# Side-chain replacements in a minibinder for NapD

The starting design is a 90-residue minibinder that rests its second and third strands and its third helix against the strands of its target, the chaperone NapD from Colwelliaceae.

Target: MTSETTKQAEFHVASFVAQITPTCEDEFKDLITAIPGAEVHAISETGKIVFTIEATQQYIIGNYIDTIKSNTGLLTLAPVYHQYITEE

Starting design: DSEIIFVHAGNSDADIERFLDELRRHAPELARDFRDQVRRYRGRGYTVVAFLRRRRTASGRLIMQLAFFWFPPGDDARDALLQALAPYRQ

Backbone model:
């Protein structure tokens, strides 16, 4: 037995700042842009990428972060979230 | 398919309290989380940039999404974000 009413406001959003090796910036921008629910908001001159990922479950975000972390051009990744959703 | 409604970048105590008041009206649980973050980050010199946007999900639902970012002092990612948000600032 499930209750859907407790889930209707649950969109999970996480915010991140990634430091990227400068020669890999375009590759990482493309990688992040290809993730469903992800969006790049800014790229700094020192190779930092500010982005968000949203999903219906937190583990989905975690799986995408694991994929991002597996790329050799990533130097650091800082989660700086939040989140949030209201309807209409 | 989104529209940024609001950008918050003020970090005086008055600015932070004003932002908390807005969060309390729209998302009380987020306001509590934000106050906890203020306690964690402000003493370390961090500043916040936030934006609220209206967007449509893949299923066609219209939602309001708030994103906010805490930056350490001197982080150029903050400046890059503010530049990207400049057309939408009040």
């Amino acid at each position: 037995m499930t209750s859907e009413t407790t889930k209707q406001a649950e969109f999970h959003v996480a915010s991140f700042v990634a430091q990227i090796t400068p020669t890999c910036e375009d590759e990482f921008k493309d990688l992040i842009t290809a993730i469903p629910g992800a969006e790049v908001h800014a790229i700094s001159e020192t190779g930092k990428i500010v982005f968000t990922i949203e999903a219906t479950q937190q583990y989905i975000i975690g799986n995408y972060i694991d994929t991002i972390k597996s790329n050799t051009g990533l130097l650091t990744l800082a989660p700086v979230y939040h989140q949030y959703i209201t309807e209409e | 398919d989104s529209e940024i409604i609001f950008v918050h970048a003020g970090n005086s105590d008055a600015d932070i309290e004003r932002f908390l008041d807005e969060l309390r009206r729209h998302a009380p649980e987020l306001a509590r989380d934000f106050r906890d973050q203020v306690r964690r980050y402000r003493g370390r010199g961090y500043t916040v940039v936030a934006f609220l946007r209206r967007r449509r999900t893949a299923s066609g639902r219209l939602i309001m999404q708030l994103a906010f970012f805490w930056f350490p002092p001197g982080d150029d990612a903050r400046d890059a974000l503010l530049q990207a948000l400049a057309p939408y600032r009040q």

All structures and changes in binding described here are computed, not measured. Each candidate is made from the best design so far and compared with it, and its replacements carry forward only where stated.

1. What happens with L30A and D76N, when L30 in helix 2 touches target Y84 and D76 in helix 3 hydrogen-bonds to target S44 and T46? Result: Predicted affinity decreases sharply. The binder cannot be placed reliably, so no contacts are available to explain the loss.

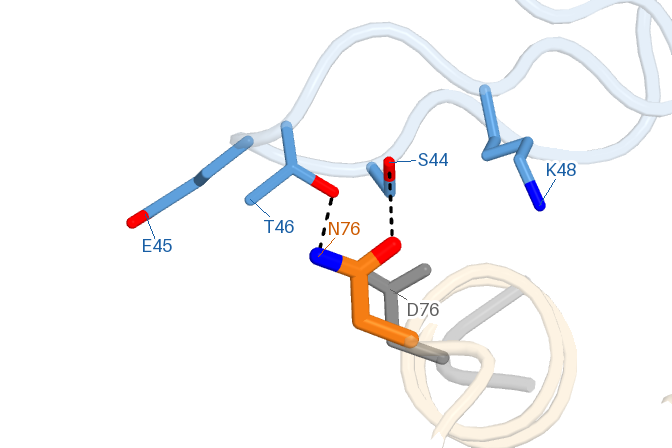
D76N beside target S44, E45, T46 and K48, with the old side chain gray, the new one orange and target residues blue. Dashes in these pictures mark polar contacts in a single prediction; the text follows the consensus of the predictions, so the two can differ.

2. Binder F51 in strand 2 meets target H41, and F69 in strand 3 covers target S15, V50, T52 and V80. How do F51Q and F69N fare? Result: Predicted affinity decreases. The pose is uncertain, but polar amides probably suit this largely nonpolar surface poorly.

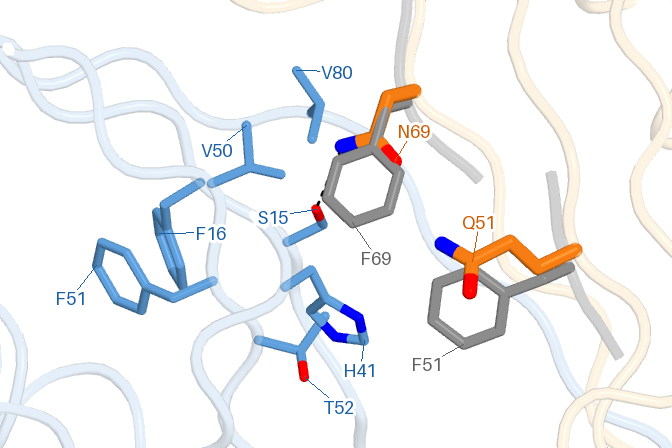
F69N and F51Q with target S15, H41, V50, T52 and V80.

3. What if that same ring is replaced through F69M, while T57V changes a strand 2 residue touching target F11? Result: Predicted affinity holds about level. M69 lies against target V50 and Y81, and V57 has no lasting contact. A flexible hydrophobic chain seems an adequate substitute for the ring.

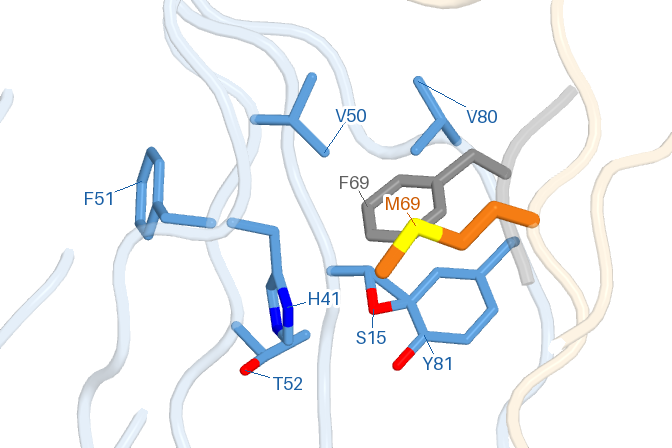
F69M among target S15, V50, T52, V80 and Y81.

4. Binder F68 in strand 3 only grazes target S15, V80, Y81 and H82, as A84 in helix 3 does target H41 and A42. What follows from F68I and A84R? Result: Predicted affinity increases greatly, and both replacements carry forward. The binder shifts, setting I68 against target Y81 and R84 against target H41 and A42. Binder D33 gains a hydrogen bond to target Y81, and binder Q37 one to the backbone of target V80. The smaller residue may let the binder settle while the longer one adds reach, though their effects cannot be separated.

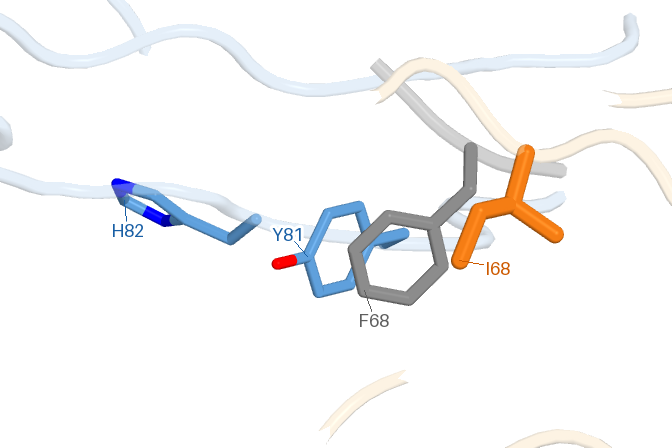
F68I beside target Y81 and H82.

5. With binder F51 on target H41, and I63 in strand 3 on target F11 and I85, what do F51I and I63A do? Result: There is a large decrease in predicted affinity. Both smaller side chains scarcely reach the target, the pose moves, and binder D33 leaves target Y81. Lost hydrophobic packing is a likely cause.

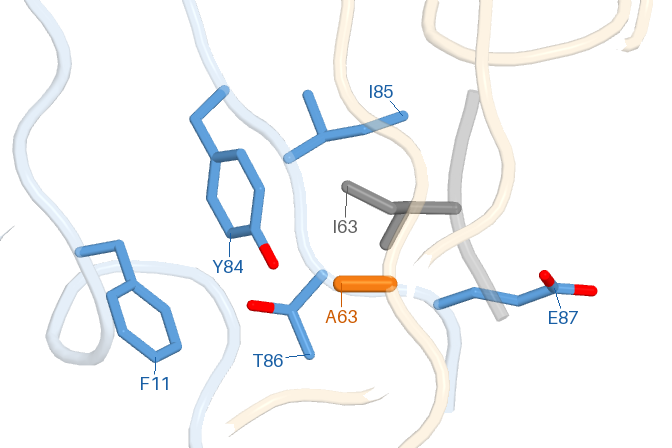
I63A near target F11, I85, T86 and E87.

6. Binder Y41 in helix 2 brushes target P79 and V80, and A67 in strand 3 brushes target S15 and T52. How does enlarging them through Y41W and A67H turn out? Result: Predicted affinity decreases steeply. H67 meets target T52, W41 finds no stable partner, and the shifted binder loses a backbone hydrogen bond from its M64 to target Q83. A ring at 67 may crowd the interface.

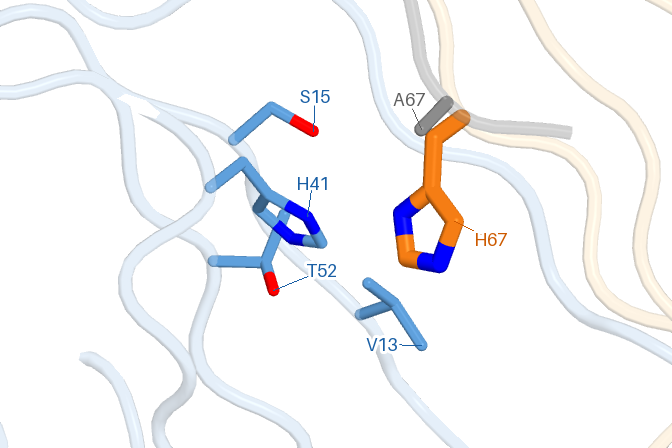
A67H with target V13, S15, H41 and T52.

7. What about Y41V with T57N, where the tyrosine skims target P79 and V80 and the threonine now hardly reaches target F11? Result: This candidate's predicted affinity decreases greatly. N57 contacts target F11, but V41 has no consistent contact, and hydrogen bonds to target V80 and Q83 disappear elsewhere. Those indirect losses may outweigh the gains.

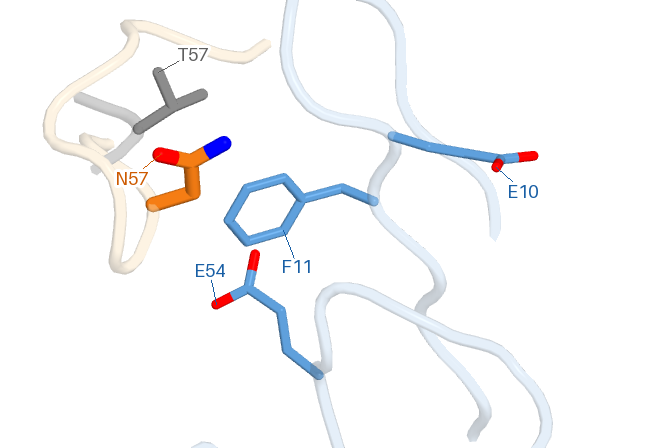
T57N near target E10, F11 and E54.

8. Binder F71 in strand 3 leans on target V50, and binder R84 on target H41 and A42. What comes of F71L and R84W? Result: Predicted affinity decreases markedly. The pose changes, L71 loses target V50, and W84 keeps only target H41. Either the shorter reach at 71 or the rigid bulk at 84 could be responsible.

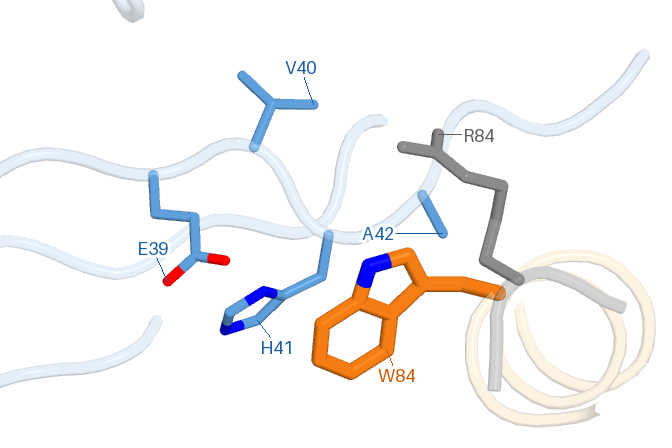
R84W beside target E39, V40, H41 and A42.

9. How do D33P and Q65L play out, given that D33 in helix 2 hydrogen-bonds to target Y81 and Q65 in strand 3 touches target V13? Result: A steep decrease in predicted affinity follows. L65 contacts target V13, E54 and I85, but P33 loses the hydrogen bond. Proline may also distort the helix, and leucine offers the target's acidic E54 no polar partner.

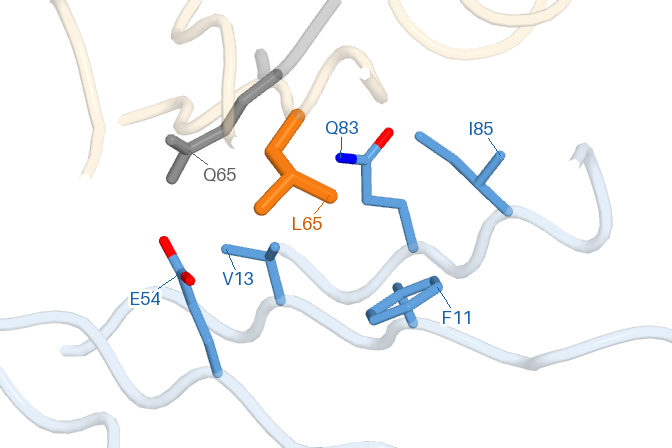
Q65L among target F11, V13, E54, Q83 and I85.

10. Binder R55 in strand 2 touches target F11 and forms a salt bridge with target E54, while loop residue D75 pairs with target K48. What is the effect of R55I and D75A? Result: Predicted affinity decreases sharply. No dependable pose emerges, though removing both charge pairs is a plausible cause.

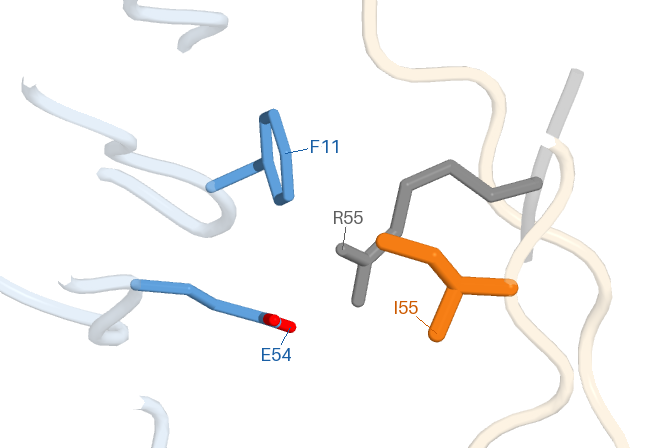
R55I near target F11 and E54, with the variant laid onto the earlier design's pose.

11. In strand 3, binder A67 hardly reaches target S15 and T52, and W70 only skims target V80. Where do A67I and W70A lead? Result: Predicted affinity increases, making this the best design so far, with both replacements kept. I67 nestles against target V13 and T52, while A70 makes little contact. Binder Y41 now rests on target V80, and binder R53 pairs with target E54. Filling a gap or shedding bulk could each improve the fit.

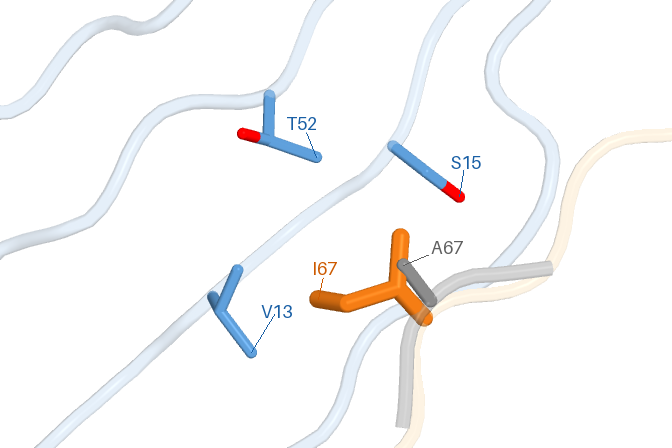
A67I with target V13, S15 and T52.

12. What do D75E and L81S bring, when D75 pairs with target K48 and L81 in helix 3 covers target H41, A42 and V50? Result: Predicted affinity decreases by a wide margin. E75 loses the salt bridge, S81 trades packing for a hydrogen bond to the backbone of target I43, and binder D76 loses hydrogen bonds. Keeping the charge may not be enough, and serine probably leaves the nonpolar patch uncovered.

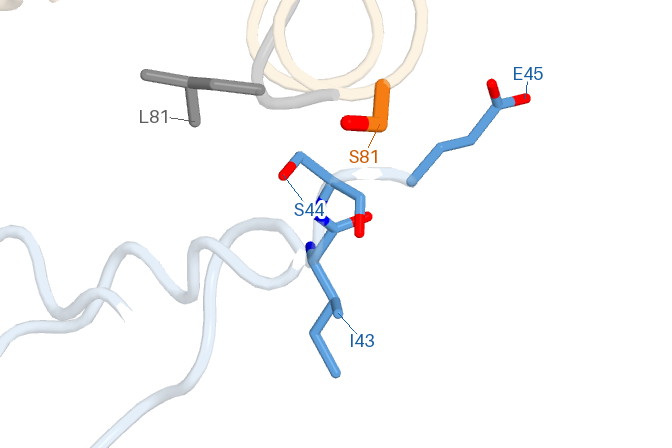
L81S near target I43, S44 and E45, with the old binder laid onto the new pose.

13. Binder R61 in strand 3 touches target E87 and hydrogen-bonds to the backbone of target T86, while I67 sits on target V13 and T52. How do R61Q and I67S compare? Result: Predicted affinity is essentially unchanged. Q61 still touches target E87 and bonds to the backbone of target E88, while S67 makes only faint contact. This suggests that packing at 67 is dispensable.

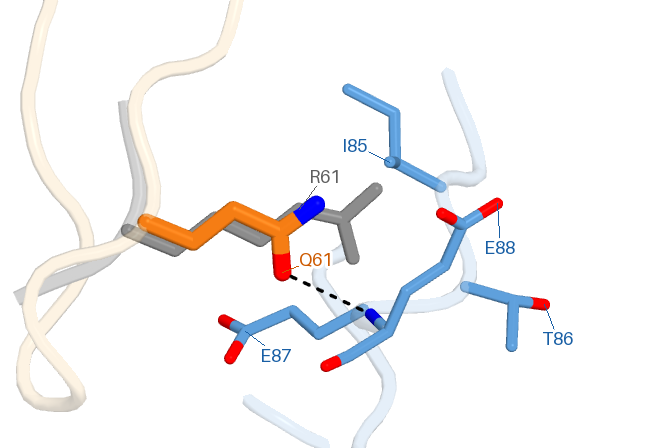
R61Q alongside target I85, T86, E87 and E88.

14. With binder R55 paired to target E54 and L81 on target H41, A42 and V50, what happens under R55K and L81M? Result: Little changes in predicted affinity. K55 keeps the salt bridge and M81 still covers target H41 and V50, so preserving the chemistry appears sufficient here.

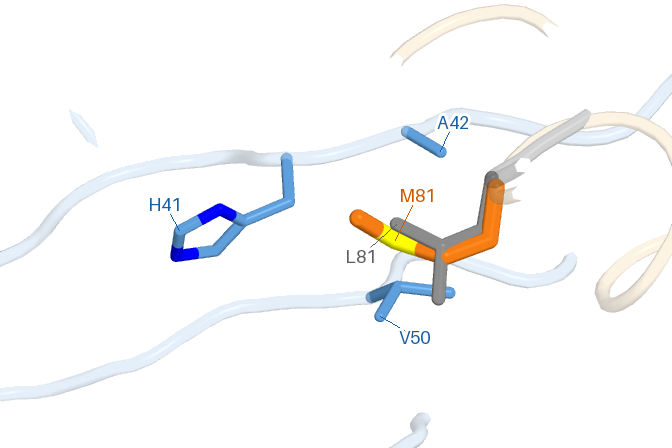
L81M with target H41, A42 and V50.

15. What of Y41Q and D75L, which replace the binder's partners for target V80 and K48? Result: Predicted affinity decreases. Q41 scarcely reaches target V80, and L75 touches target K48 without complementing its charge. Either loss could account for the drop.

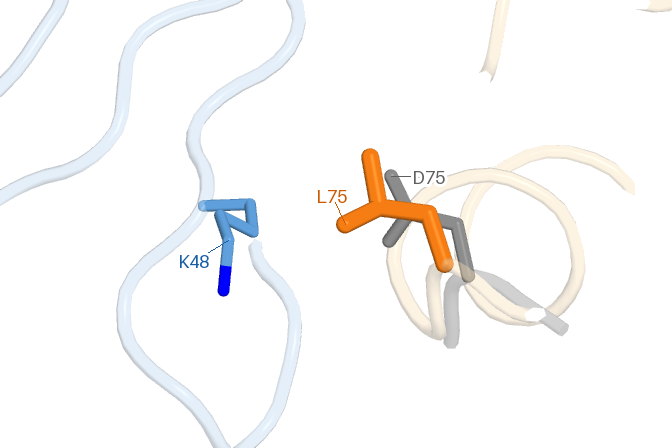
D75L beside target K48.

16. Binder L30 now rests on target Q83, and R55 pairs with target E54. How does L30A behave with R55K? Result: Predicted affinity stays about the same. A30 nearly loses contact while K55 retains the salt bridge, suggesting that the leucine adds little in this design.

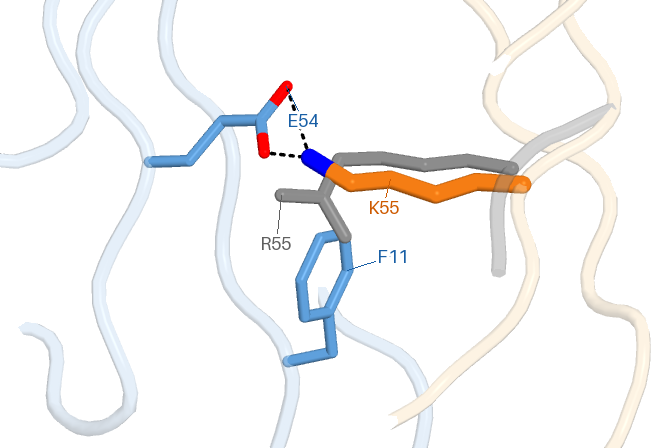
R55K near target F11 and E54.

17. Binder T57 touches target F11, and D76 hydrogen-bonds to target S44, E45 and T46. What do T57R and D76Y do? Result: There is no clear change in predicted affinity. Y76 gives up those bonds but lies against target T46, while R57 keeps target F11 and adds a salt bridge to target E87. The gain may offset the loss, or both may matter little.

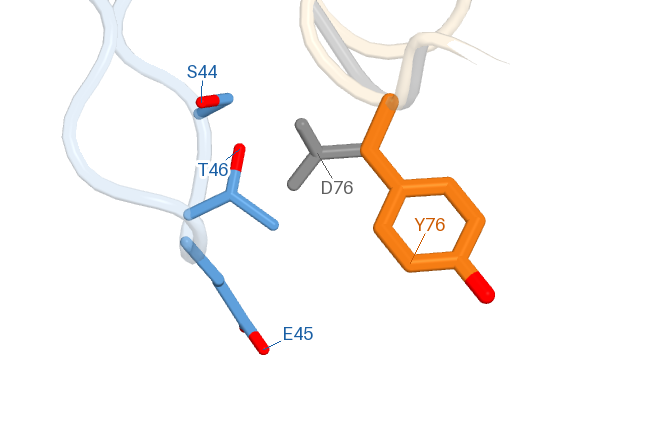
D76Y beside target S44, E45 and T46.

18. How do I67Y and R84S fare, when I67 contacts target V13 and T52 and R84 hydrogen-bonds to the backbone of target H41? Result: Predicted affinity decreases greatly. Both new residues keep those contacts, and Y67 bonds to target E54 as binder Q65 loses its own bond there. The contacts explain little, although crowding by the ring or loss of arginine's charge is possible.

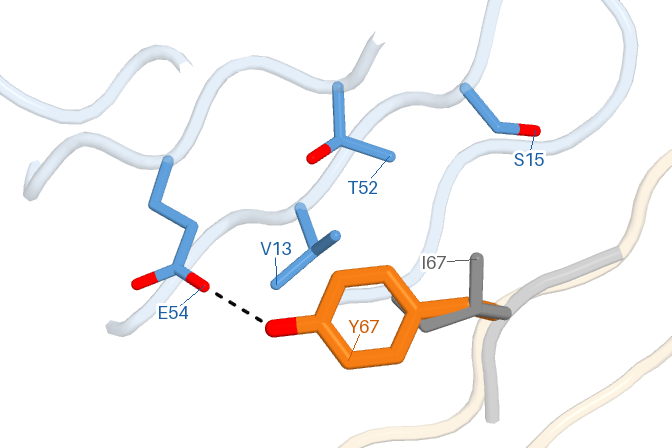
I67Y among target V13, S15, T52 and E54.

19. Binder L30 meets target Q83, and A80 in helix 3 meets target S44. What follows from L30R and A80V? Result: Predicted affinity remains roughly level. Both contacts persist, R30 adds a hydrogen bond to the backbone of target Y84, and V80 also reaches target A42. Binder M64 loses its backbone bond to target Q83, perhaps cancelling the gains.

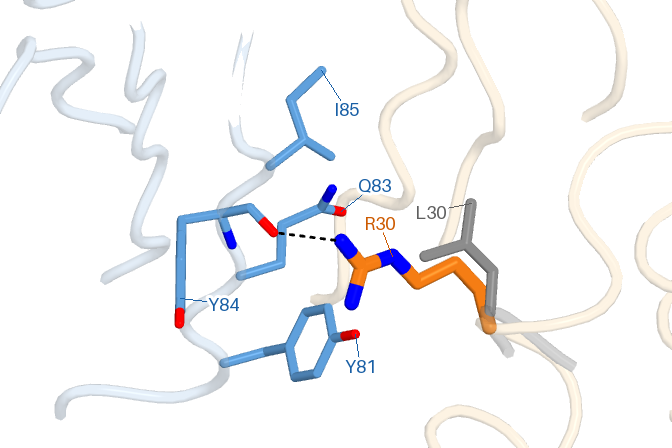
L30R near target Y81, Q83, Y84 and I85.

The best design overall is candidate 11, which carries A67I, F68I, W70A and A84R and has a far higher predicted affinity than the start.

Final design: DSEIIFVHAGNSDADIERFLDELRRHAPELARDFRDQVRRYRGRGYTVVAFLRRRRTASGRLIMQLIIFAFPPGDDARDALLQRLAPYRQ

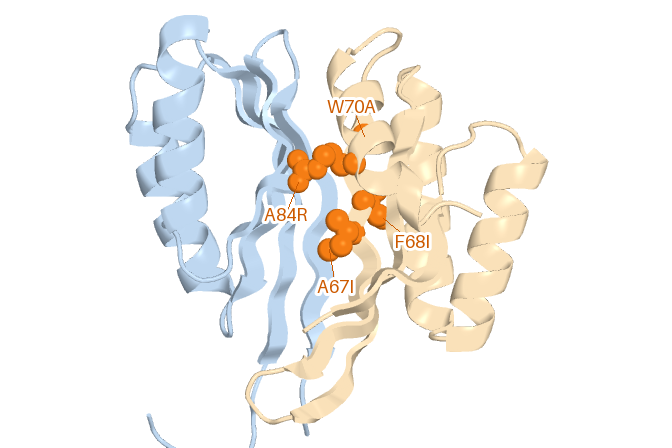
The final complex, with the target pale blue, the binder pale orange and side chains that differ from the start as orange spheres.

The predictions favor a binder whose third strand forms backbone hydrogen bonds to target S15 and Q83 and presents hydrophobic side chains: I63 to target F11 and I85, I68 to target Y81, and F69 and F71 to target V50. Binder F51 and L81 extend this cover to target H41, and binder Y41 to target V80. Methionine is tolerated at 69 and 81. Around this core, the predictions favor a positive residue at 55 for target E54, aspartate at 75 for target K48, aspartate at 33 for target Y81, and arginine at 84 beside target H41. Binder positions 30, 57, 61 and 80 appear more permissive.

Because the replacements come in pairs, each preference is an inference. With that caution, the predictions argue against rings at 67, proline at 33, stripping the charges at 55 and 75, and small or polar residues at 51, 63, 69 and 81.